Binding the acyl-CoA thioesterase FadM from Flavobacteriaceae at this site poses a problem of mixed chemistry. Aromatic and aliphatic side chains, which tend to avoid water, lie among arginines and lysines, which are costly to take out of it. A binder has to accommodate both on one small surface.

The target sequence is: MRWIRLLMAMLSAKFKKKLIGTETVSKSFRVWITDIDVSVMNHAAIMTVLETGRIDLMVRSNFFKVASKNKWFFPSQAISIQFYRPLKIFQKAQILTRISYVDEKWIYVEQKIERKGKIIAACIVKNTIKKGRETIPTSEIMKALKIEKVPTFKYDLIKTCELENIQMNEKLVDKWDS

The starting binder, a helical miniprotein of 75 residues, is: SKAEQYLYLIRNSIWGLKTDEYTPGELAQVIETVAELLRMAREEAEKAGSGENLREVARLRREAAQAIFDYIKNN

Co-folded model of the target and the binder:
């Protein structure tokens, strides 16, 4: 199922209108039986559809073309996600995706899933650009994508996510035994 | 139980047929899925010896048929 969703997202985005990389893209999906664990859409399936939203952004903003030309790849380093409401079989929902903040090292992508005006899930995805083992400064990526104005809104939210990451390293990753 | 899980999914599917819009391809998938859920619900209810669940399967089969018909009639 994940493979099919990712492939269809790439193909469908190819035929959509191209956008400037800082614009919001919207993508719809429907819940199928393969997305259900017991009674509702499982969290792994929710993560998969969120990934299709980021693919839609990357295809429509020409990121894949630029990445191929420069031999860049775009790993996600962290995801901060909140789940608000379940989705049931055959329900249709929308994924909204945009770049919300860019600093020297990181590109932060914000996403939410909505259905009929109600929030289903929301996340912030922390990304970098790599070429081989080298981390590419975000200014080079923005220049290559011809993005002149770098998003800086949501700074307070981004700081909170980073404080959470720091505490996770200090209190969980390094302190399993205590 | 497994039968009750399938019955729950069938009820949600019927609600969707009454309240949502589908493309023809999506509708075909919904109909196929509901038919399979009904078969599996009956199998599990028989295996468990649950007369209550068997009666509910029969009720939902009729309700699903009506919901599909009403959807097609109303487009």
């Amino acid at each position: 199922m994940r493979w099919i969703r990712l492939l269809m997202a790439m193909l469908s985005a190819k035929f959509k209108k191209k956008l400037i990389g800082t614009e919001t893209v919207s993508k719809s999906f429907r819940v199928w039986i393969t997305d259900i664990d017991v009674s509702v859409m499982n969290h792994a399936a929710i993560m998969t559809v969120l990934e299709t939203g980021r693919i839609d952004l990357m295809v429509r903003s020409n990121f894949f073309k630029v990445a191929s030309k420069n031999k860049w790849f775009f790993p996600s380093q962290a995801i901060s996600i909140q789940f608000y409401r379940p989705l049931k079989i055959f329900q249709k929902a929308q994924i909204l995706t945009r770049i919300s903040y860019v600093d020297e090292k990181w590109i932060y992508v914000e996403q939410k899933i909505e259905r009929k005006g109600k929030i289903i899930a929301a996340c912030i995805v922390k990304n970098t650009i790599k070429k081989g083992r080298e981390t590419i400064p975000t200014s080079e990526i923005m220049k290559a994508l011809k993005i002149e104005k770098v998003p800086t809104f949501k700074y307070d939210l981004i700081k909170t996510c980073e404080l959470e990451n720091i505490q996770m390293n200090e209190k969980l990753v390094d302190k399993w035994d205590s | 139980s497994k039968a009750e899980q399938y019955l729950y999914l069938i009820r949600n599917s019927i609600w969707g047929l009454k309240t949502d819009e589908y493309t023809p391809g999506e509708l075909a998938q919904v109909i196929e899925t509901v038919a399979e859920l009904l078969r599996m619900a009956r199998e599990e209810a028989e295996k468990a010896g649950s007369g209550e669940n068997l009666r509910e399967v029969a009720r939902l089969r009729r309700e699903a048929a009506q919901a599909i018909f009403d959807y097609i009639k109303n487009n």

All the structures and outcomes here are computed predictions, and none has been tested at the bench. Each candidate is made from, and compared with, the best design so far, called the reference. Mutations are always in the binder.

Q: Y22, in the loop between the binder's first two helices, rests against the target's R30. What does Y22F do?

A: It is expected to help, and this candidate becomes the reference. F22 keeps the contact with R30 and also meets the target's F90, while the binder's T19 gains a backbone hydrogen bond to the target's K116. Without its hydroxyl, the ring probably settles more easily against a nonpolar neighbor.

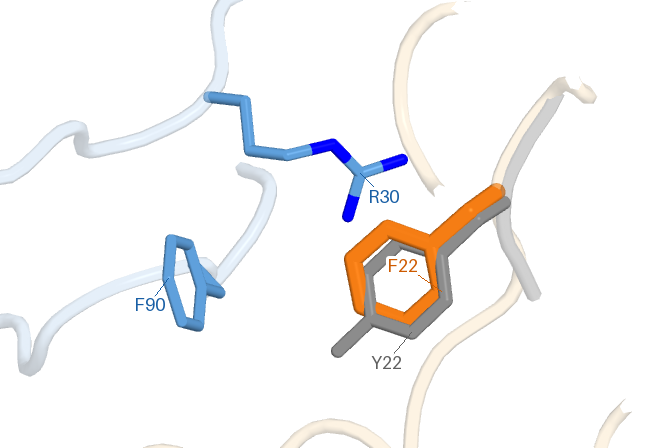
Y22F beside the target's R30 and F90, with the old side chain in gray, the new one in orange and target residues in blue. Here and below, any dashes link polar atoms that lie close in one sampled model; the description keeps to bonds found in a majority of the models.

Q: S13 in helix 1 lies against the target's F90. How does S13L fare?

A: This mutation is expected to hurt badly, so serine stays. The binder can no longer be placed reliably on the target. Leucine is ordinarily a good partner for an aromatic ring, but there may be too little room for it here.

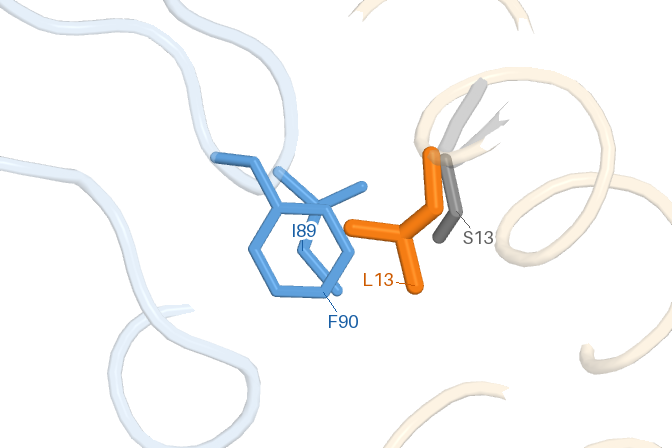
S13L laid onto the reference's pose, with the target's I89 and F90.

Q: T19, at the end of helix 1, has a backbone hydrogen bond to the target's K116. What follows from T19E?

A: Little change is expected, and the reference keeps threonine. E19 preserves the backbone bond and adds a salt bridge to the target's R115. The new charge pair may only just repay the cost of displacing water from both partners.

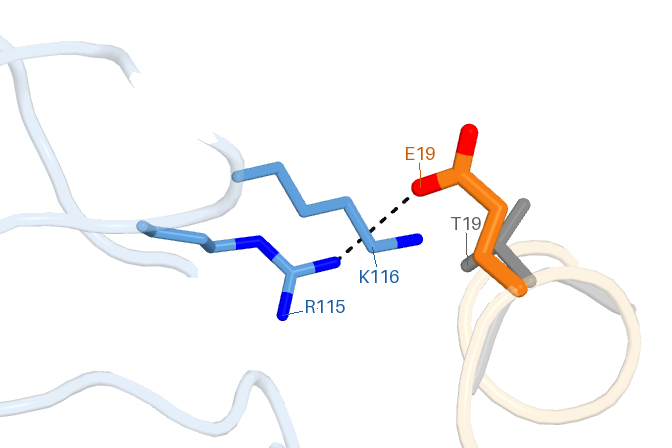
T19E with the target's R115 and K116.

Q: The binder's loop residue D20 forms salt bridges with the target's R30 and R115 and a hydrogen bond to the backbone of its K92. What happens with D20H?

A: The swap is expected to hurt severely and is dropped. No dependable bound arrangement emerges. A larger, mostly neutral histidine presumably cannot replace a compact carboxylate that satisfies arginines and a backbone group at once.

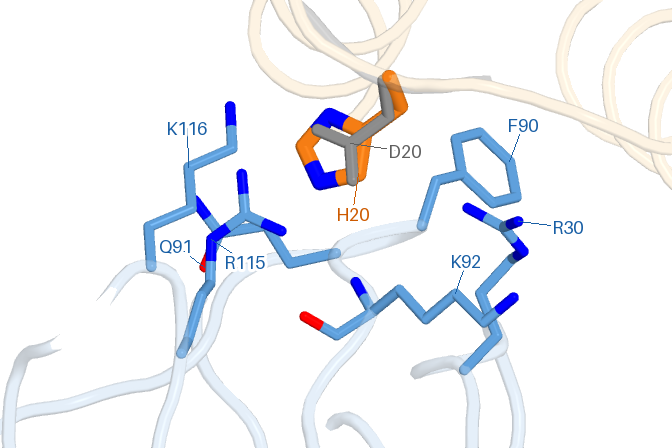
D20H laid onto the reference's pose, among the target's R30, F90, Q91, K92, R115 and K116.

Q: In the same loop, F22 touches the target's R30 and F90. What is the effect of F22Q?

A: Glutamine is expected to hurt a great deal, and F22 remains. The binder's position becomes uncertain. Since tyrosine is tolerated and phenylalanine preferred, this spot seems to need a flat, largely nonpolar surface, which a flexible amide supplies poorly.

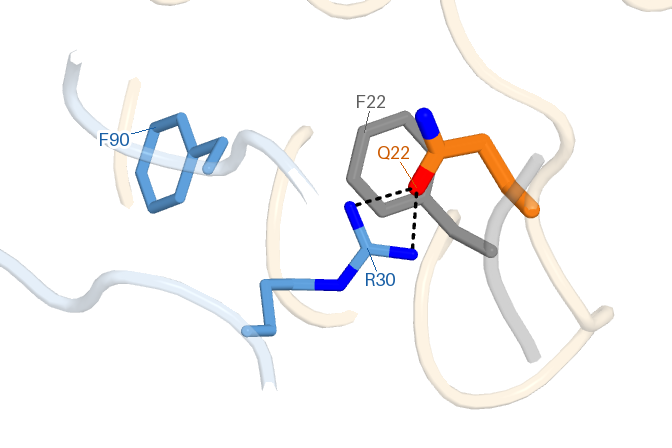
F22Q with the target's R30 and F90.

Q: E26 in helix 2 lies against the target's R30 and W32 and forms a salt bridge with that arginine. How does E26M compare?

A: It is expected to hurt greatly and is not kept. The candidate has no convincing placement on the target. Methionine offers similar reach and more nonpolar surface, so the missing negative charge is the likely cause.

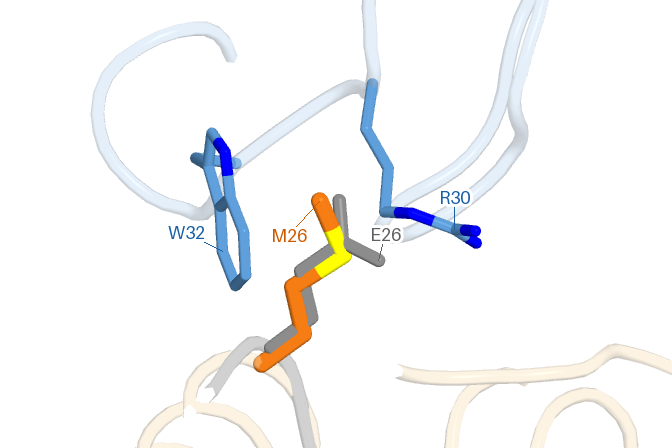
E26M with the target's R30 and W32.

Q: What if the same glutamate, paired with the target's R30 and touching its W32, takes the mutation E26H?

A: This too is expected to hurt badly, leaving the reference as it is. Again the bound arrangement is unclear. Histidine can form hydrogen bonds and stack on rings, but apparently neither ability makes up for the salt bridge.

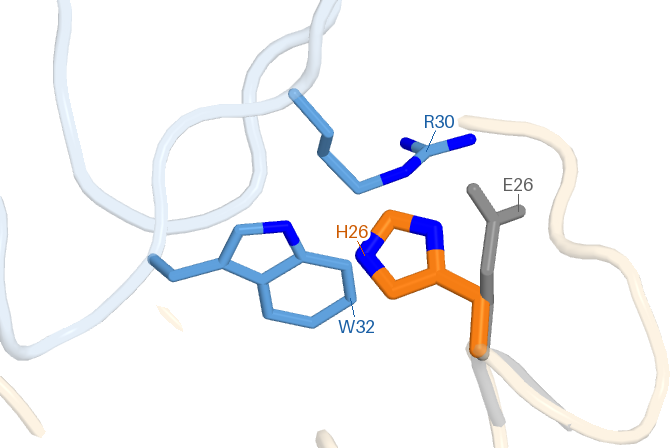
E26H laid onto the reference's pose, with the target's R30 and W32.

Q: K73 in helix 3 makes no lasting contact with the target. Does K73A matter?

A: Yes, it is expected to hurt, and lysine is retained. A73 has no steady partner on the target either, so the contacts do not explain the result. An effect on the binder's own fold is one possibility.

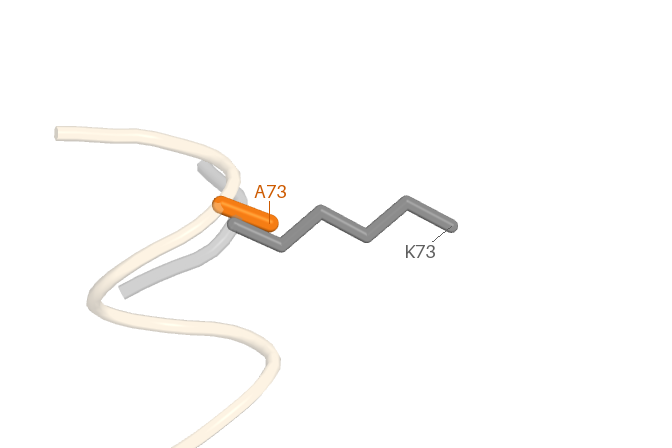
K73A, with no target residue near enough to be drawn.

Q: V30 in helix 2 sits against the target's F90. What comes of V30S?

A: Serine is expected to hurt heavily, so valine stays. The prediction settles on no trustworthy complex. A small hydroxyl side chain probably leaves the F90 ring poorly covered and brings a polar group into a nonpolar contact.

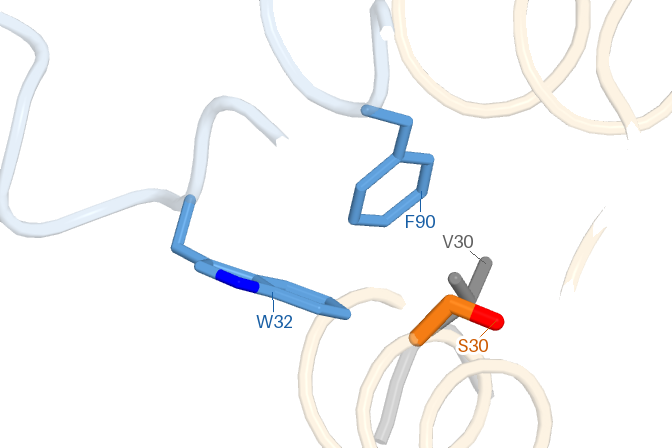
V30S with the target's W32 and F90.

Q: G16 in helix 1 has no consistent contact with the target. What does G16T bring?

A: The mutation is expected to help greatly, and it joins Y22F in the reference. T16 hydrogen bonds to the backbone of the target's I89 and fits against its F90 and Q91. The binder's D20 also picks up a salt bridge to the target's K116. Threonine plausibly fills a gap left by glycine, offering a hydroxyl to the backbone and a methyl group to the nearby side chains.

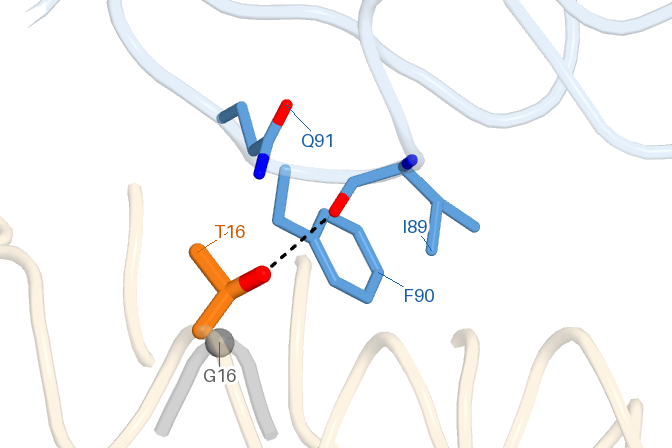
G16T with the target's I89, F90 and Q91.

Q: In this reference, E26 still touches the target's W32 and pairs with its R30. How does E26Y fare?

A: Tyrosine is expected to hurt severely and is set aside. No reliable binding geometry is found. Flexible, polar and large aromatic replacements all do poorly here, and their shared lack of a negative charge points to the salt bridge with R30.

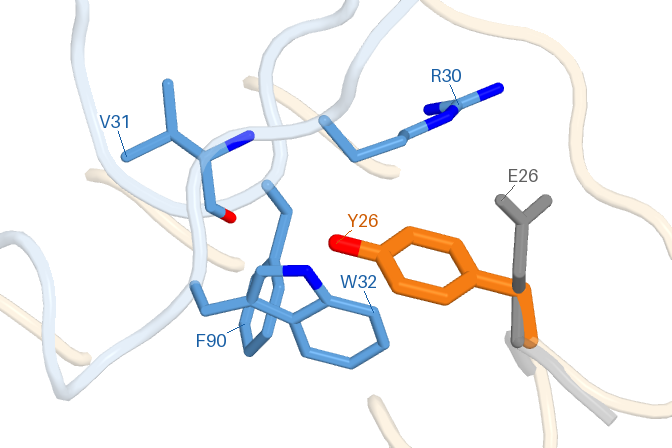
E26Y with the target's R30, V31, W32 and F90.

Q: Q5, early in helix 1, leans on the target's V38. What is the effect of Q5F?

A: It is expected to hurt, so the reference keeps glutamine. F5 touches the same valine and gains no other partner. The contacts give no clear reason, though a large ring at the edge of the interface might remain unfavorably exposed to water.

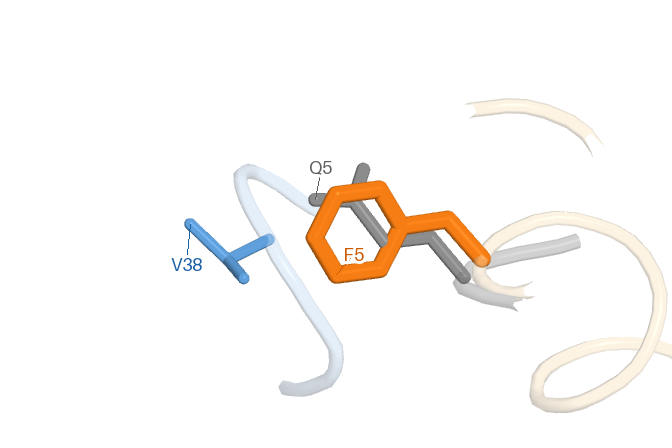
Q5F with the target's V38.

Q: The binder's S13 still sits against the target's F90. What happens with S13N?

A: Asparagine is expected to hurt and is not carried forward. N13 touches the target's K88 and I89 instead of F90. In helix 2, V30 gains contact with the target's W32 and V34 with its F90, but in helix 1, Q5, L9 and N12 lose the target's V38, S39 and K88, respectively. Together with the leucine result, this suggests that a side chain larger than serine pushes helix 1 out of place.

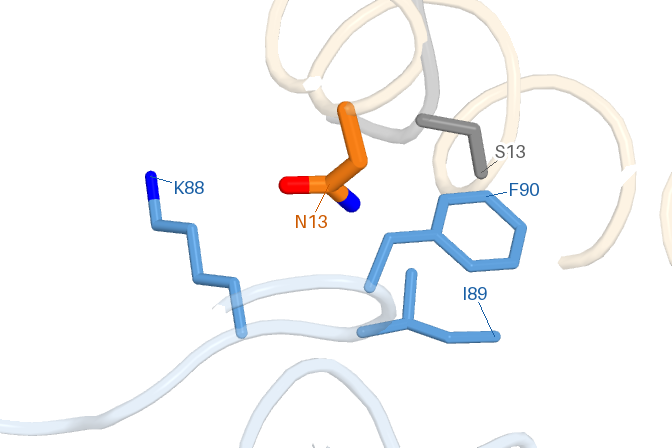
S13N with the target's K88, I89 and F90.

Q: L37 in helix 2 only grazes the target's I33 and I89. What does L37E do?

A: The change is expected to hurt a great deal, and leucine remains. E37 grazes the same residues. The binder's L9 shifts from the target's S39 to its I33 and I89, and the binder's V34 reaches the target's F90. An unpaired charge near isoleucines is probably costly, and it may also disturb the packing between the binder's helices.

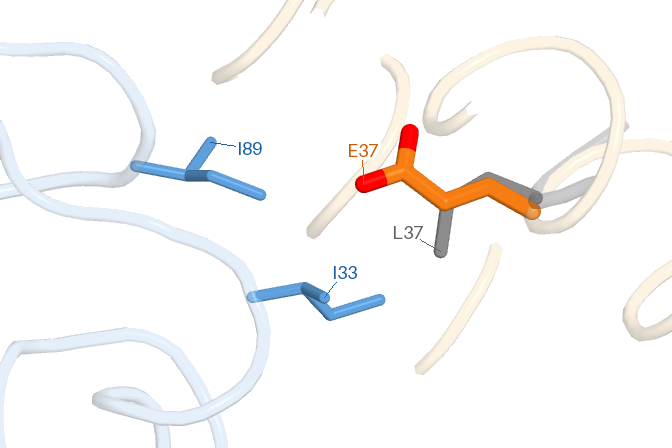
L37E with the target's I33 and I89.

Q: Y8 in helix 1 rests on the target's S39. How does Y8H compare?

A: It is expected to make little difference, and tyrosine stays. H8 only brushes S39, which suggests that the fuller contact contributes little.

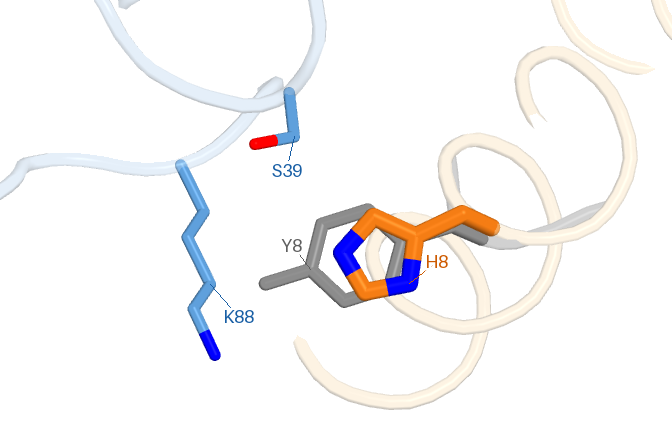
Y8H with the target's S39 and K88.

Q: W15 in helix 1 has no regular partner on the target. What follows from W15E?

A: Glutamate is expected to help, and the reference now includes it. E15 forms a salt bridge with the target's K88, and the binder's T19 gains a hydrogen bond to the target's R115. The benefit likely comes from exchanging a bulky ring, idle at the interface, for a charge that complements the nearby lysine.

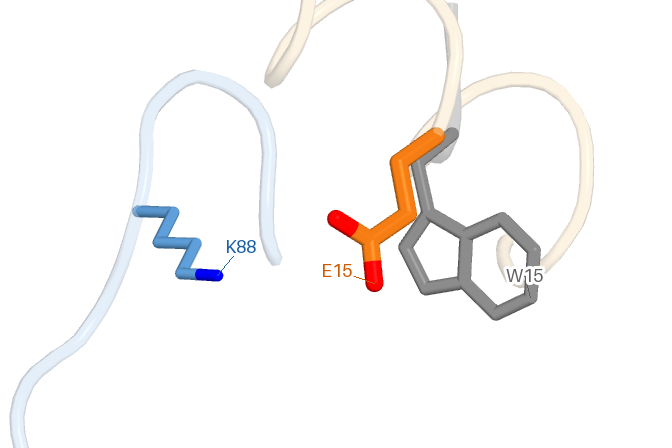
W15E with the target's K88.

Q: With E15 in place, the binder's Y8 still lies on the target's S39. What about Y8T?

A: This is expected neither to help nor to hurt appreciably, so the reference stands. T8 makes only a glancing contact with S39. Histidine and threonine are both tolerated, so a large ring appears optional here.

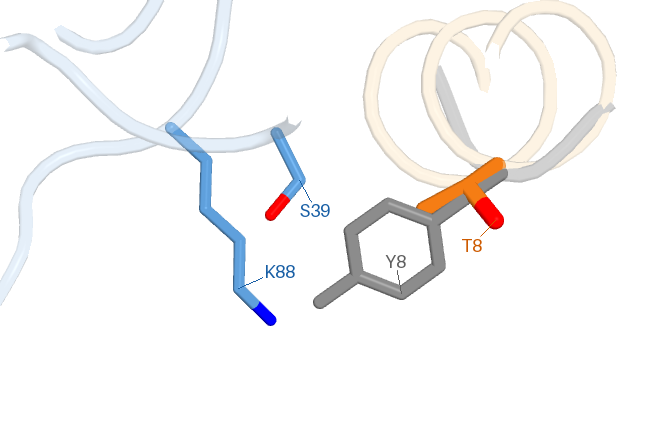
Y8T with the target's S39 and K88.

The best design in the series is Y22F/G16T/W15E. It is predicted to be far better than the starting binder, and its interface is modelled with confidence.

Its sequence is: SKAEQYLYLIRNSIETLKTDEFTPGELAQVIETVAELLRMAREEAEKAGSGENLREVARLRREAAQAIFDYIKNN

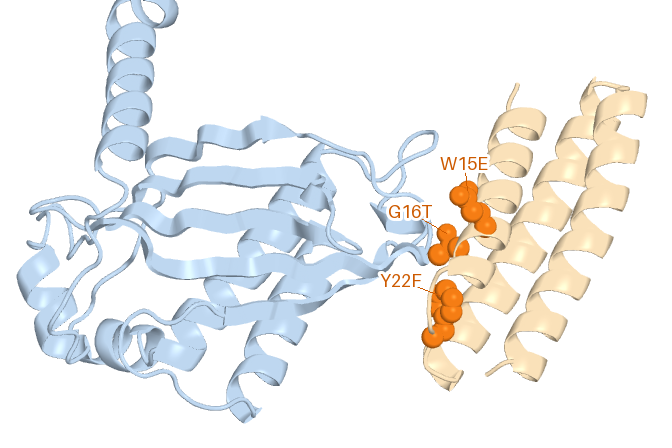
The whole final complex, with the target in pale blue, the binder in pale orange and the side chains that differ from the start as orange spheres.

The predictions favor a binder that surrounds the target's F90 with closely fitted side chains: phenylalanine at binder position 22, valine at 30, a small serine at 13, and threonine at 16, which also bonds to the target's backbone. Around that center they favor acids facing the target's basic residues, with D20 pairing with R30 and R115, E26 with R30, and E15 with K88. An extra salt bridge is no guarantee of a gain, since glutamate at binder position 19 changes little. Position 8 tolerates smaller polar residues.

The predictions weigh most heavily against removing the binder's acids at 20 or 26, putting polar residues at 22 or 30, crowding position 13 with leucine, or placing an acid at 37. They also disfavor asparagine at 13, phenylalanine at 5 and alanine at 73, so even a residue with little or no contact with the target should not be assumed free to change.